# Reading a minibinder interface, one variant at a time

Our target is a Knr4/Smi1-like domain-containing protein from Bacillota.

Target sequence: MSLETYHQAKQTILNNKEKGFFVGPRPIELITLAEEKLGLKFTGSYLDFLKSFGAGNFGAQEIFGIINGDFENSSVPDAIWYTLTERKEIDLPHNLLVIYDTGSDEFYCLDFSQQDEHNEPPVVSFVPGIDNDKQQYEIIAKDFGDFLLNLVNQEI

Starting minibinder: QKRYSGMSLEELIEELEGVENIAAMRRLVRQILIVKGVDKRKAKLASIKLGDEYAEKGIKDRDEALKLAIEKIDEVVKELQ

The predicted pose of the binder on its target:
Amino acid sequence: MSLETYHQAKQTILNNKEKGFFVGPRPIELITLAEEKLGLKFTGSYLDFLKSFGAGNFGAQEIFGIINGDFENSSVPDAIWYTLTERKEIDLPHNLLVIYDTGSDEFYCLDFSQQDEHNEPPVVSFVPGIDNDKQQYEIIAKDFGDFLLNLVNQEI
Amino acid sequence: QKRYSGMSLEELIEELEGVENIAAMRRLVRQILIVKGVDKRKAKLASIKLGDEYAEKGIKDRDEALKLAIEKIDEVVKELQ
């Protein structure tokens, strides 16, 4: 189960706190404001990530989330700011939330148009250097839980 | 967001010294380090650590942020040598 996989990733982070730098739990009011700003509904594993860690890094793995309510004057690892910026700059589809920058030619997004029976969106690739009609949206992980577990395991 | 991956070192340094948005300094530091030959993982980690330092110290002043960005670049490049 993806929630089980997410729980394992969360425990790995909590058991290795020296490797983590997170802004901490985000209040539900701030999360709701972000949802309204983007037109998305956060559920499941990513919602728990926002409520537990907010945004930050575990080793060299930086996971985007919610910093504060100043979405226009923010930066990495603010997922809301990043997503709004890419919507404006390259017409990023509105079903996507940017959660990870590979540091190369692509970034990874939660795709809210493909949620599973547990309302868990997959993680897909987006390549900002090519036209949107040529995007392959390669599935990187079946959901956020599997994605996060793979990332944290690279750092232990 | 500007794409810095195609800029020369000279262009990146000019952009870093002129940017008003301290949030963008992290990305410029990462790209400058890559162009200077630093391993991509080390460059990414340096960018993360710089951002953590900004947050921990409450850095909001552009000139203070720039000073720390330059110090991070120098620190990492020195380790390369």
């Amino acid at each position: 189960m993806s929630l089980e996989t997410y729980h394992q990733a969360k425990q790995t982070i909590l058991n290795n706190k020296e490797k983590g730098f997170f802004v901490g739990p985000r209040p539900i009011e701030l999360i709701t404001l972000a949802e309204e700003k983007l037109g998305l509904k956060f559920t499941g594993s990513y919602l728990d990530f926002l409520k537990s860690f907010g945004a930050g890094n575990f080793g060299a793995q930086e996971i985007f989330g919610i910093i504060n309510g100043d979405f226009e004057n923010s930066s990495v690892p603010d997922a809301i700011w990043y997503t709004l910026t890419e919507r404006k700059e390259i017409d990023l589809p509105h079903n996507l939330l940017v959660i990870y920058d590979t540091g190369s030619d692509e970034f990874y997004c939660l795709d809210f148009s493909q949620q599973d029976e547990h309302n868990e969106p997959p993680v897909v690739s987006f390549v900002p250097g090519i036209d949107n009609d040529k995007q392959q949206y390669e599935i990187i992980a079946k959901d956020f839980g599997d994605f996060l577990l793979n990332l944290v395991n690279q750092e232990i | 967001q500007k794409r810095y991956s195609g800029m020369s070192l000279e262009e990146l340094i000019e952009e870093l010294e002129g940017v008003e948005n301290i949030a963008a300094m992290r990305r410029l530091v990462r790209q400058i380090l890559i162009v200077k030959g630093v391993d991509k993982r080390k460059a990414k980690l340096a960018s993360i650590k710089l951002g953590d330092e900004y947050a921990e110290k409450g850095i909001k002043d552009r000139d203070e942020a720039l000073k720390l960005a330059i110090e991070k670049i120098d620190e990492v490049v020195k380790e390369l040598q």

Every structure and binding outcome here is computed rather than measured.

## Helices 2 and 3

We begin with Arg41→Gln, in the binder's third helix. The starting design has no reliable placement on the target, so we can assign Arg41 no partner. Following this mutation, the binder is predicted to bind less tightly. Its placement stays uncertain, leaving no contacts to explain why, and we keep the starting design.

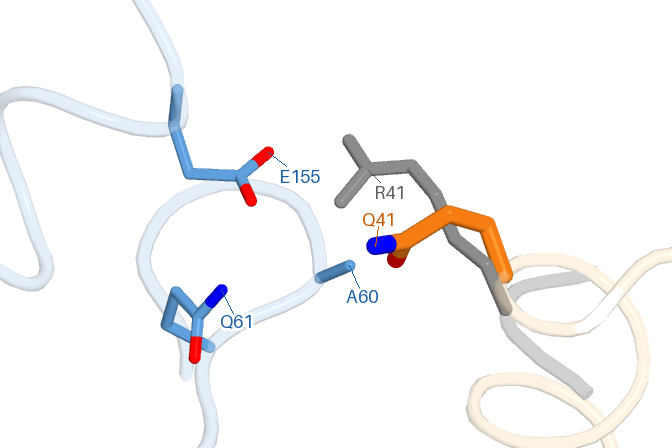
Arg41→Gln, with the old side chain in gray, the new one in orange, and target residues Ala60, Gln61 and Glu155 in blue. Dashes in these pictures mark polar contacts in a single prediction; the description keeps to bonds found in a majority of the models.

Consider Arg26→Phe + Arg41→Asn, in helices 2 and 3, where neither arginine has a known partner yet. The pair tends to worsen predicted binding. Two positive charges are gone, but without a trustworthy complex we cannot say which matters.

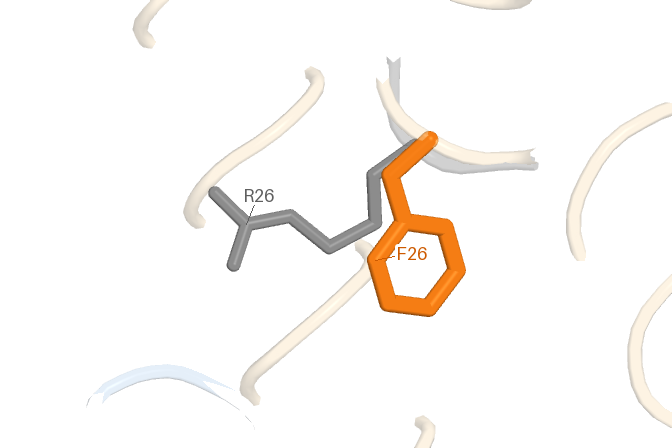
Arg26→Phe, with the old binder overlaid on the new pose and no target residue near enough to draw.

Next comes Lys44→Arg + Glu56→Ile, both in helix 3, again with no established contacts. The model says this pair strengthens the interface. We now have a credible complex, where Arg44 rests against target Ala60 and hydrogen-bonds to the backbone of target Thr102, while Ile56 makes no consistent contact. Arginine's broad hydrogen-bonding head may help, though neither mutation is tested alone. We carry both forward.

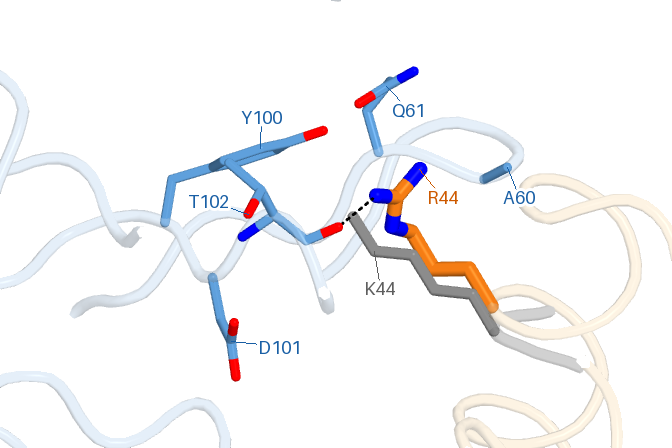
Lys44→Arg beside target Ala60, Tyr100 and Thr102.

On that background we try Arg41→Asn. Here Arg41 touches target Ala60 and forms a salt bridge with target Glu155. Following the mutation, predicted binding is reduced, and the binder's position becomes uncertain again. A short, neutral amide probably cannot replace the charge pair, which also fits the earlier glutamine result.

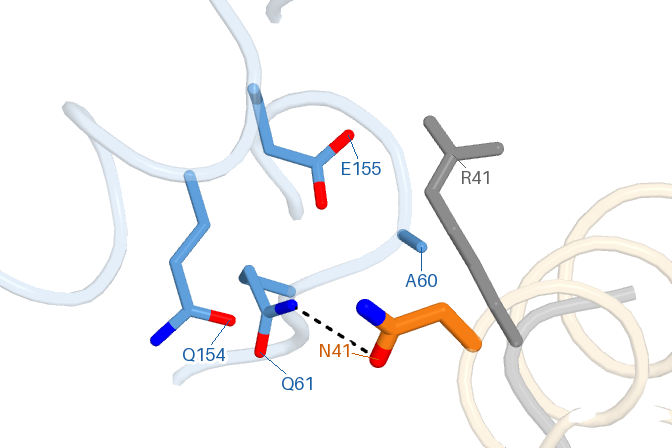
Arg41→Asn near target Ala60, Gln154 and Glu155.

## The N-terminal loop and the start of helix 2

Binder Asn21 sits in a loop and just grazes target Trp81. If Asn21→Val is introduced, the computed verdict is severe impairment, with no dependable complex. So light a contact does not explain this; perhaps branched valine distorts the approach to helix 2.

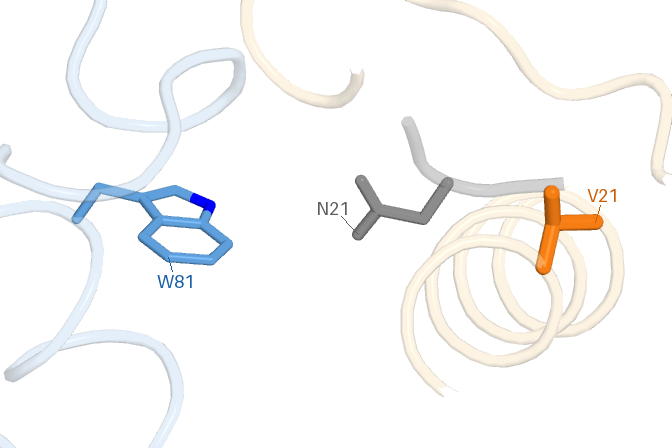
Asn21→Val near target Trp81, with the variant overlaid on the earlier pose.

Now take Arg3→Phe, in the binder's N-terminal loop. Arg3 pairs with target Glu86 and lies against target Pro128. There is reason to expect that this mutation makes binding weaker. The model no longer settles on a placement, plausibly because a ring can cover proline but cannot complement an acidic side chain.

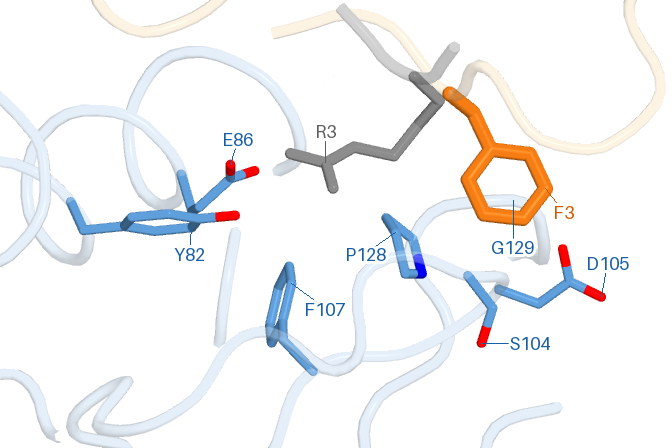
Arg3→Phe among target Tyr82, Glu86, Phe107 and Pro128.

At the tip of that loop, Gln1 leans on target Tyr82 and Thr85, and its backbone hydrogen-bonds to target Glu89. Following Gln1→Asp, the binder is predicted to bind far less tightly. No clear arrangement emerges. One likely reason is repulsion from the target's nearby Glu86 and Glu89.

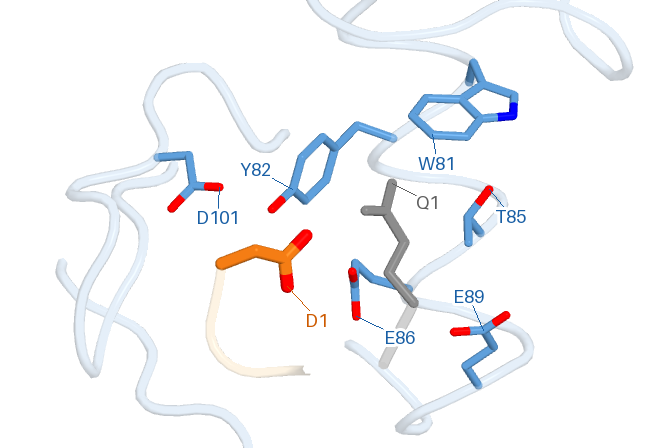
Gln1→Asp overlaid on the earlier pose, near target Tyr82, Thr85, Glu86 and Glu89.

Consider Gln1→Met, replacing that same glutamine beside target Tyr82 and Thr85. It tends to improve predicted binding greatly. Met1 keeps the old contacts, reaches target Trp81 and adds a backbone hydrogen bond to target Glu86. Binder Arg3 also gains a hydrogen bond to target Tyr82. A flexible, nonpolar chain seems well suited to this aromatic patch, and Met1 joins the best design so far.

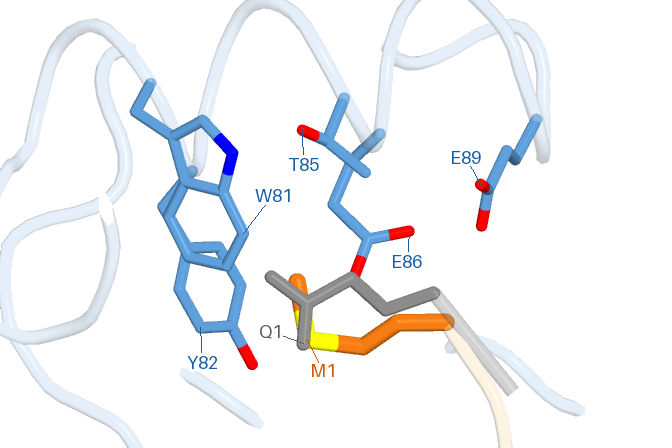
Gln1→Met beside target Trp81, Tyr82, Thr85, Glu86 and Glu89.

Ile22→Leu changes a binder residue in helix 2 that has no lasting contact with the target. The model says it strengthens the interface. Leu22 has no regular partner either, so contacts do not explain the gain, although leucine's greater preference for helices might. We keep it.

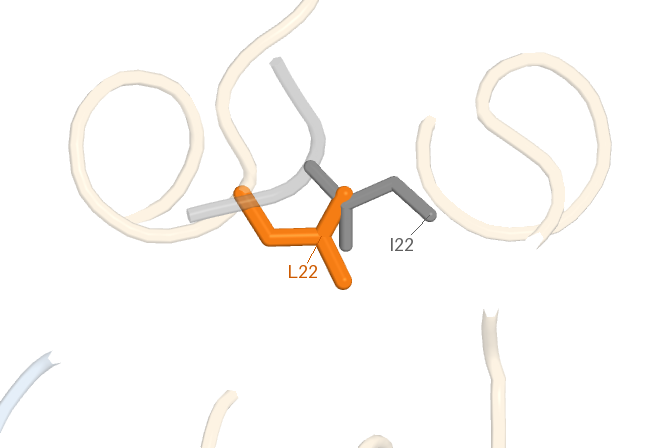
Ile22→Leu, with no target residue close enough to show.

Next door, binder Ala23 brushes target Ser75, Val76 and Trp81. Following Ala23→Leu, predicted binding is sharply reduced. Leu23 does press against target Val76 and Trp81, but binder Met1 loses both backbone hydrogen bonds, and binder Arg3 loses its bond to target Tyr82. The added bulk may be nudging the N-terminal loop out of place.

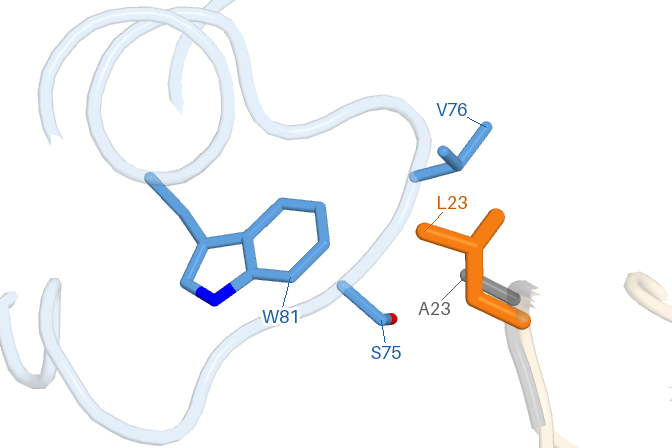
Ala23→Leu facing target Ser75, Val76 and Trp81.

## Helix 3 and the contacts on either side

In helix 3, binder Ile48 lies against target Asn57, Ala60 and Glu62. If Ile48→Asn is introduced, the computed verdict is improvement. Asn48 still touches target Asn57 and now hydrogen-bonds to the backbone of target Gly59 and Ala60. A small amide probably satisfies polar groups that isoleucine could only cover.

The effects spread. Binder Ser5 and Leu45 settle against target Ser104 and Gly59, respectively, and binder Asp52 hydrogen-bonds to target Asn57. Meanwhile, binder Met1 loses its bond to target Glu86, and binder Arg30 eases off target Gly103. We carry Asn48 forward.

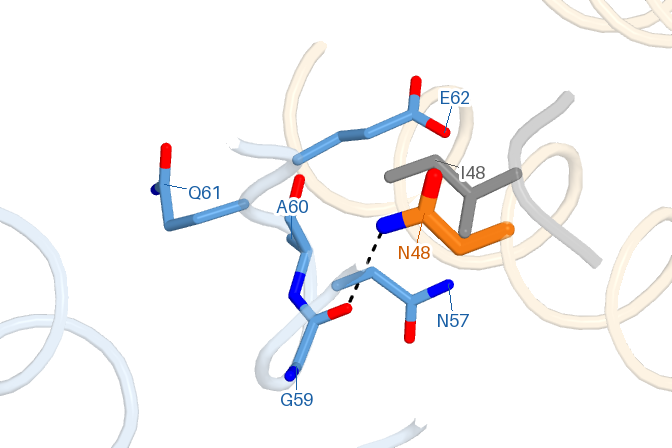
Ile48→Asn beside target Asn57, Gly59, Ala60 and Glu62.

Now take Arg3→Met + Lys40→Glu. In the best design so far, Arg3 hydrogen-bonds to target Tyr82, pairs with target Asp101 and touches target Pro128. Lys40, in helix 3, only skims target Thr102 and Ser104. There is reason to expect much weaker binding, and the complex becomes poorly defined. Both mutations make the binder less positive near an acidic surface, a plausible cause, but we cannot divide the blame.

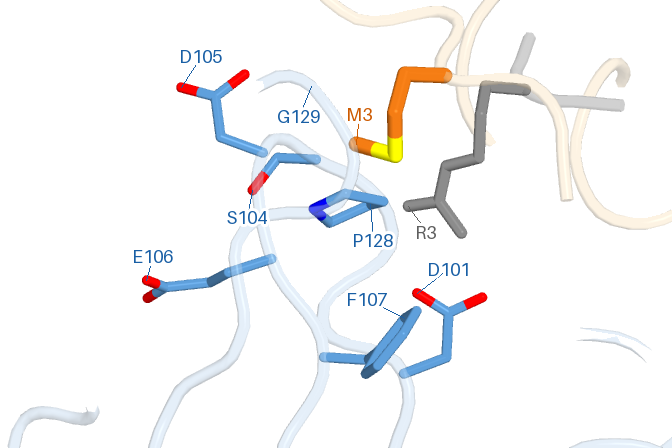
Arg3→Met near target Asp101, Ser104, Phe107 and Pro128.

Along helix 3, binder Leu45 covers target Gly59 and Ala60, while binder Asp52 touches target Phe21 and bonds to target Asn57. Following Leu45→Ile + Asp52→Glu, the binder is predicted to bind far less tightly. Glu52 keeps both partners, but Ile45 loses target Gly59, and binder Ser5 no longer nestles against target Ser104. These modest changes hardly explain so large a drop, though they suggest a fit sensitive to shape.

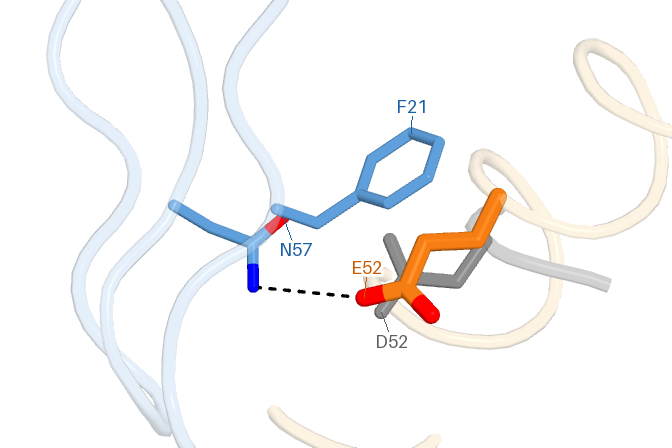
Asp52→Glu beside target Phe21 and Asn57.

Consider Asp52→Trp + Ile56→Glu. By now both old residues touch target Phe21, and Asp52 has its bond to target Asn57. This variant tends to worsen predicted binding greatly. Trp52 keeps that bond and spreads over target Phe21, Phe22, Val23 and Gly56, and binder Met1, Ala23 and Arg26 gain contacts too. However, Glu56 finds no stable partner, binder Leu45 and Asn48 lose their links to target Gly59, and binder Ser5 loses its packing. The new contacts may come at the cost of how helix 3 sits.

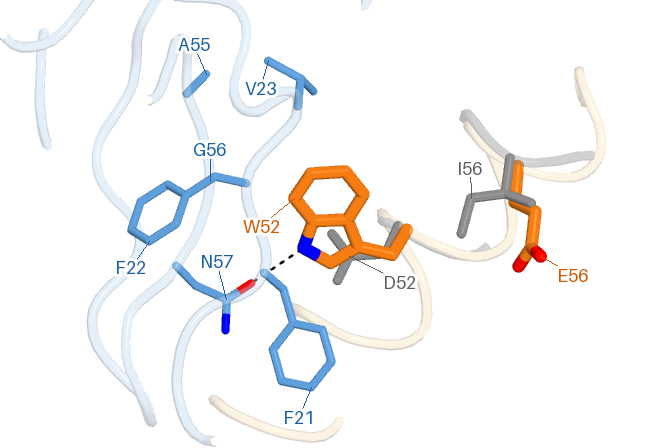
Asp52→Trp + Ile56→Glu near target Phe21, Phe22, Val23 and Asn57, with the old binder overlaid on the new pose.

What about Asp52→Trp alone, replacing the aspartate beside target Phe21 and Asn57? The model says it greatly weakens the interface. Trp52 retains both partners and adds target Phe22, yet binder Ser5, Leu45 and Ala55 lose their packing against target Ser104, Gly59 and Phe21, respectively. Tryptophan is thus enough for a large predicted loss, perhaps because this position has room only for something short.

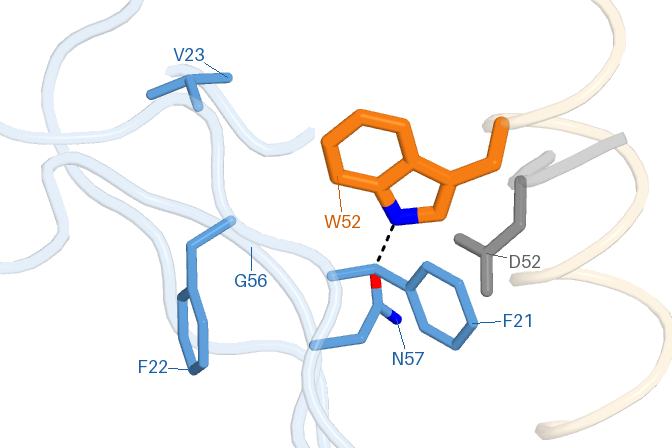
Asp52→Trp among target Phe21, Phe22, Val23, Gly56 and Asn57.

## Polar contacts across the interface

Arg3→Ala trims the binder side chain that meets target Tyr82, Asp101 and Pro128. Following this mutation, predicted binding is greatly reduced, and the binder has no convincing placement. As with phenylalanine and methionine, the likely problem is losing arginine's charge and hydrogen bonding.

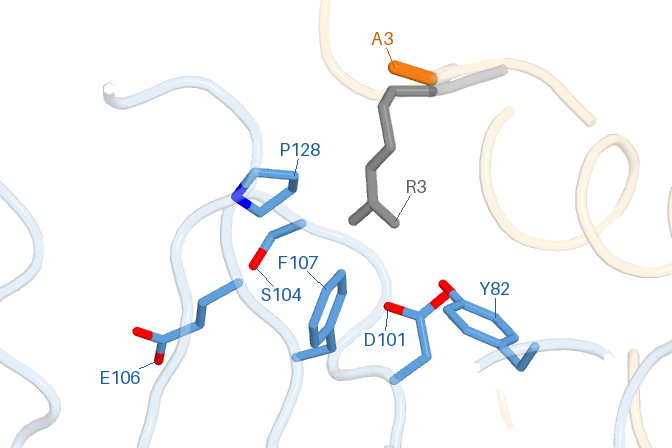
Arg3→Ala overlaid on the earlier pose, near target Tyr82, Asp101 and Pro128.

Back in helix 3, binder Asn48 touches target Asn57 and bonds to the backbone of target Gly59 and Ala60. If Asn48→Tyr is introduced, the computed verdict is severe impairment. No reliable complex remains to inspect, but the ring is probably too large to occupy the amide's place.

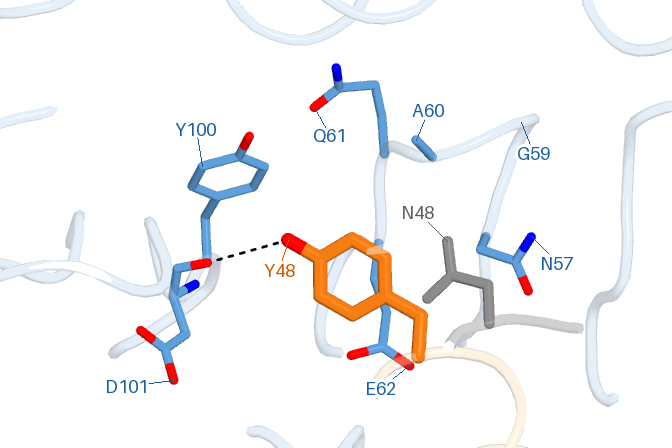
Asn48→Tyr near target Asn57, Gly59, Ala60 and Tyr100.

Now take Ser5→Gln + Arg30→His. In the binder's N-terminal loop, Ser5 touches target Ser104 and bonds to its backbone. In helix 2, Arg30 lightly meets target Asp101 and Gly103. There is reason to expect that the pair makes binding much weaker, and the docking becomes uncertain. Glutamine may overshoot serine's bond, or histidine may give up useful charge; this variant cannot separate the two.

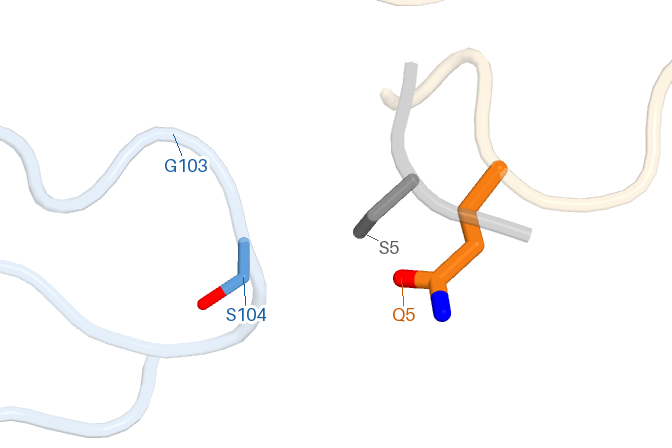
Ser5→Gln beside target Gly103 and Ser104.

## The whole interface

The best design overall carries Gln1→Met + Ile22→Leu + Lys44→Arg + Ile48→Asn + Glu56→Ile. It is predicted to bind far better than the starting design, with a confidently modelled interface.

Its sequence: MKRYSGMSLEELIEELEGVENLAAMRRLVRQILIVKGVDKRKARLASNKLGDEYAIKGIKDRDEALKLAIEKIDEVVKELQ

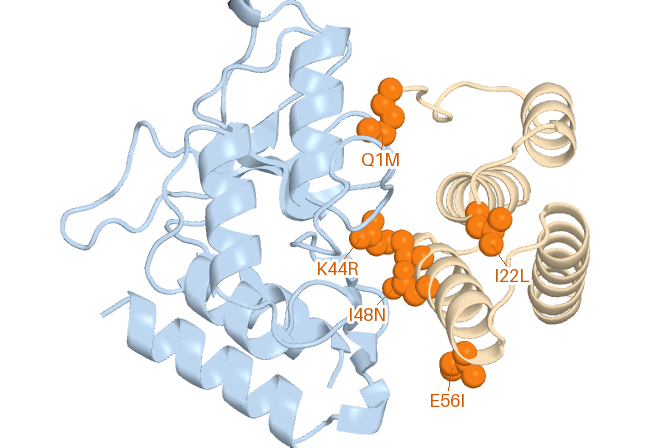
The final complex, with the target in pale blue, the binder in pale orange and side chains that differ from the start as orange spheres.

So what does this target want? In the binder's N-terminal loop, the predictions favor flexible, nonpolar Met1 against target Trp81 and Tyr82, positive Arg3 reaching target Asp101, and probably small, polar Ser5 beside target Ser104. In helix 2, they favor leucine at position 22 and a small residue at 23, while binder Arg26 and Arg27 pair with target Glu62 and Asp101.

In helix 3, they favor Arg41 opposite target Glu155, a compact amide at 48 for the backbone of target Gly59 and Ala60, and short Asp52 beside target Asn57. Binder Arg44 bonds to target Tyr100 and Thr102, binder Leu45 covers target Gly59 and Ala60, and binder Ala55 and Ile56 offer nonpolar surface to target Phe21, though none of those four is tested alone.

The predictions disfavor removing the binder's arginines at 3 and 41, placing aspartate at 1 or valine at 21, and adding bulk at 23, 48 or 52. A larger side chain can touch more of the target locally and still cost contacts across the rest of the interface.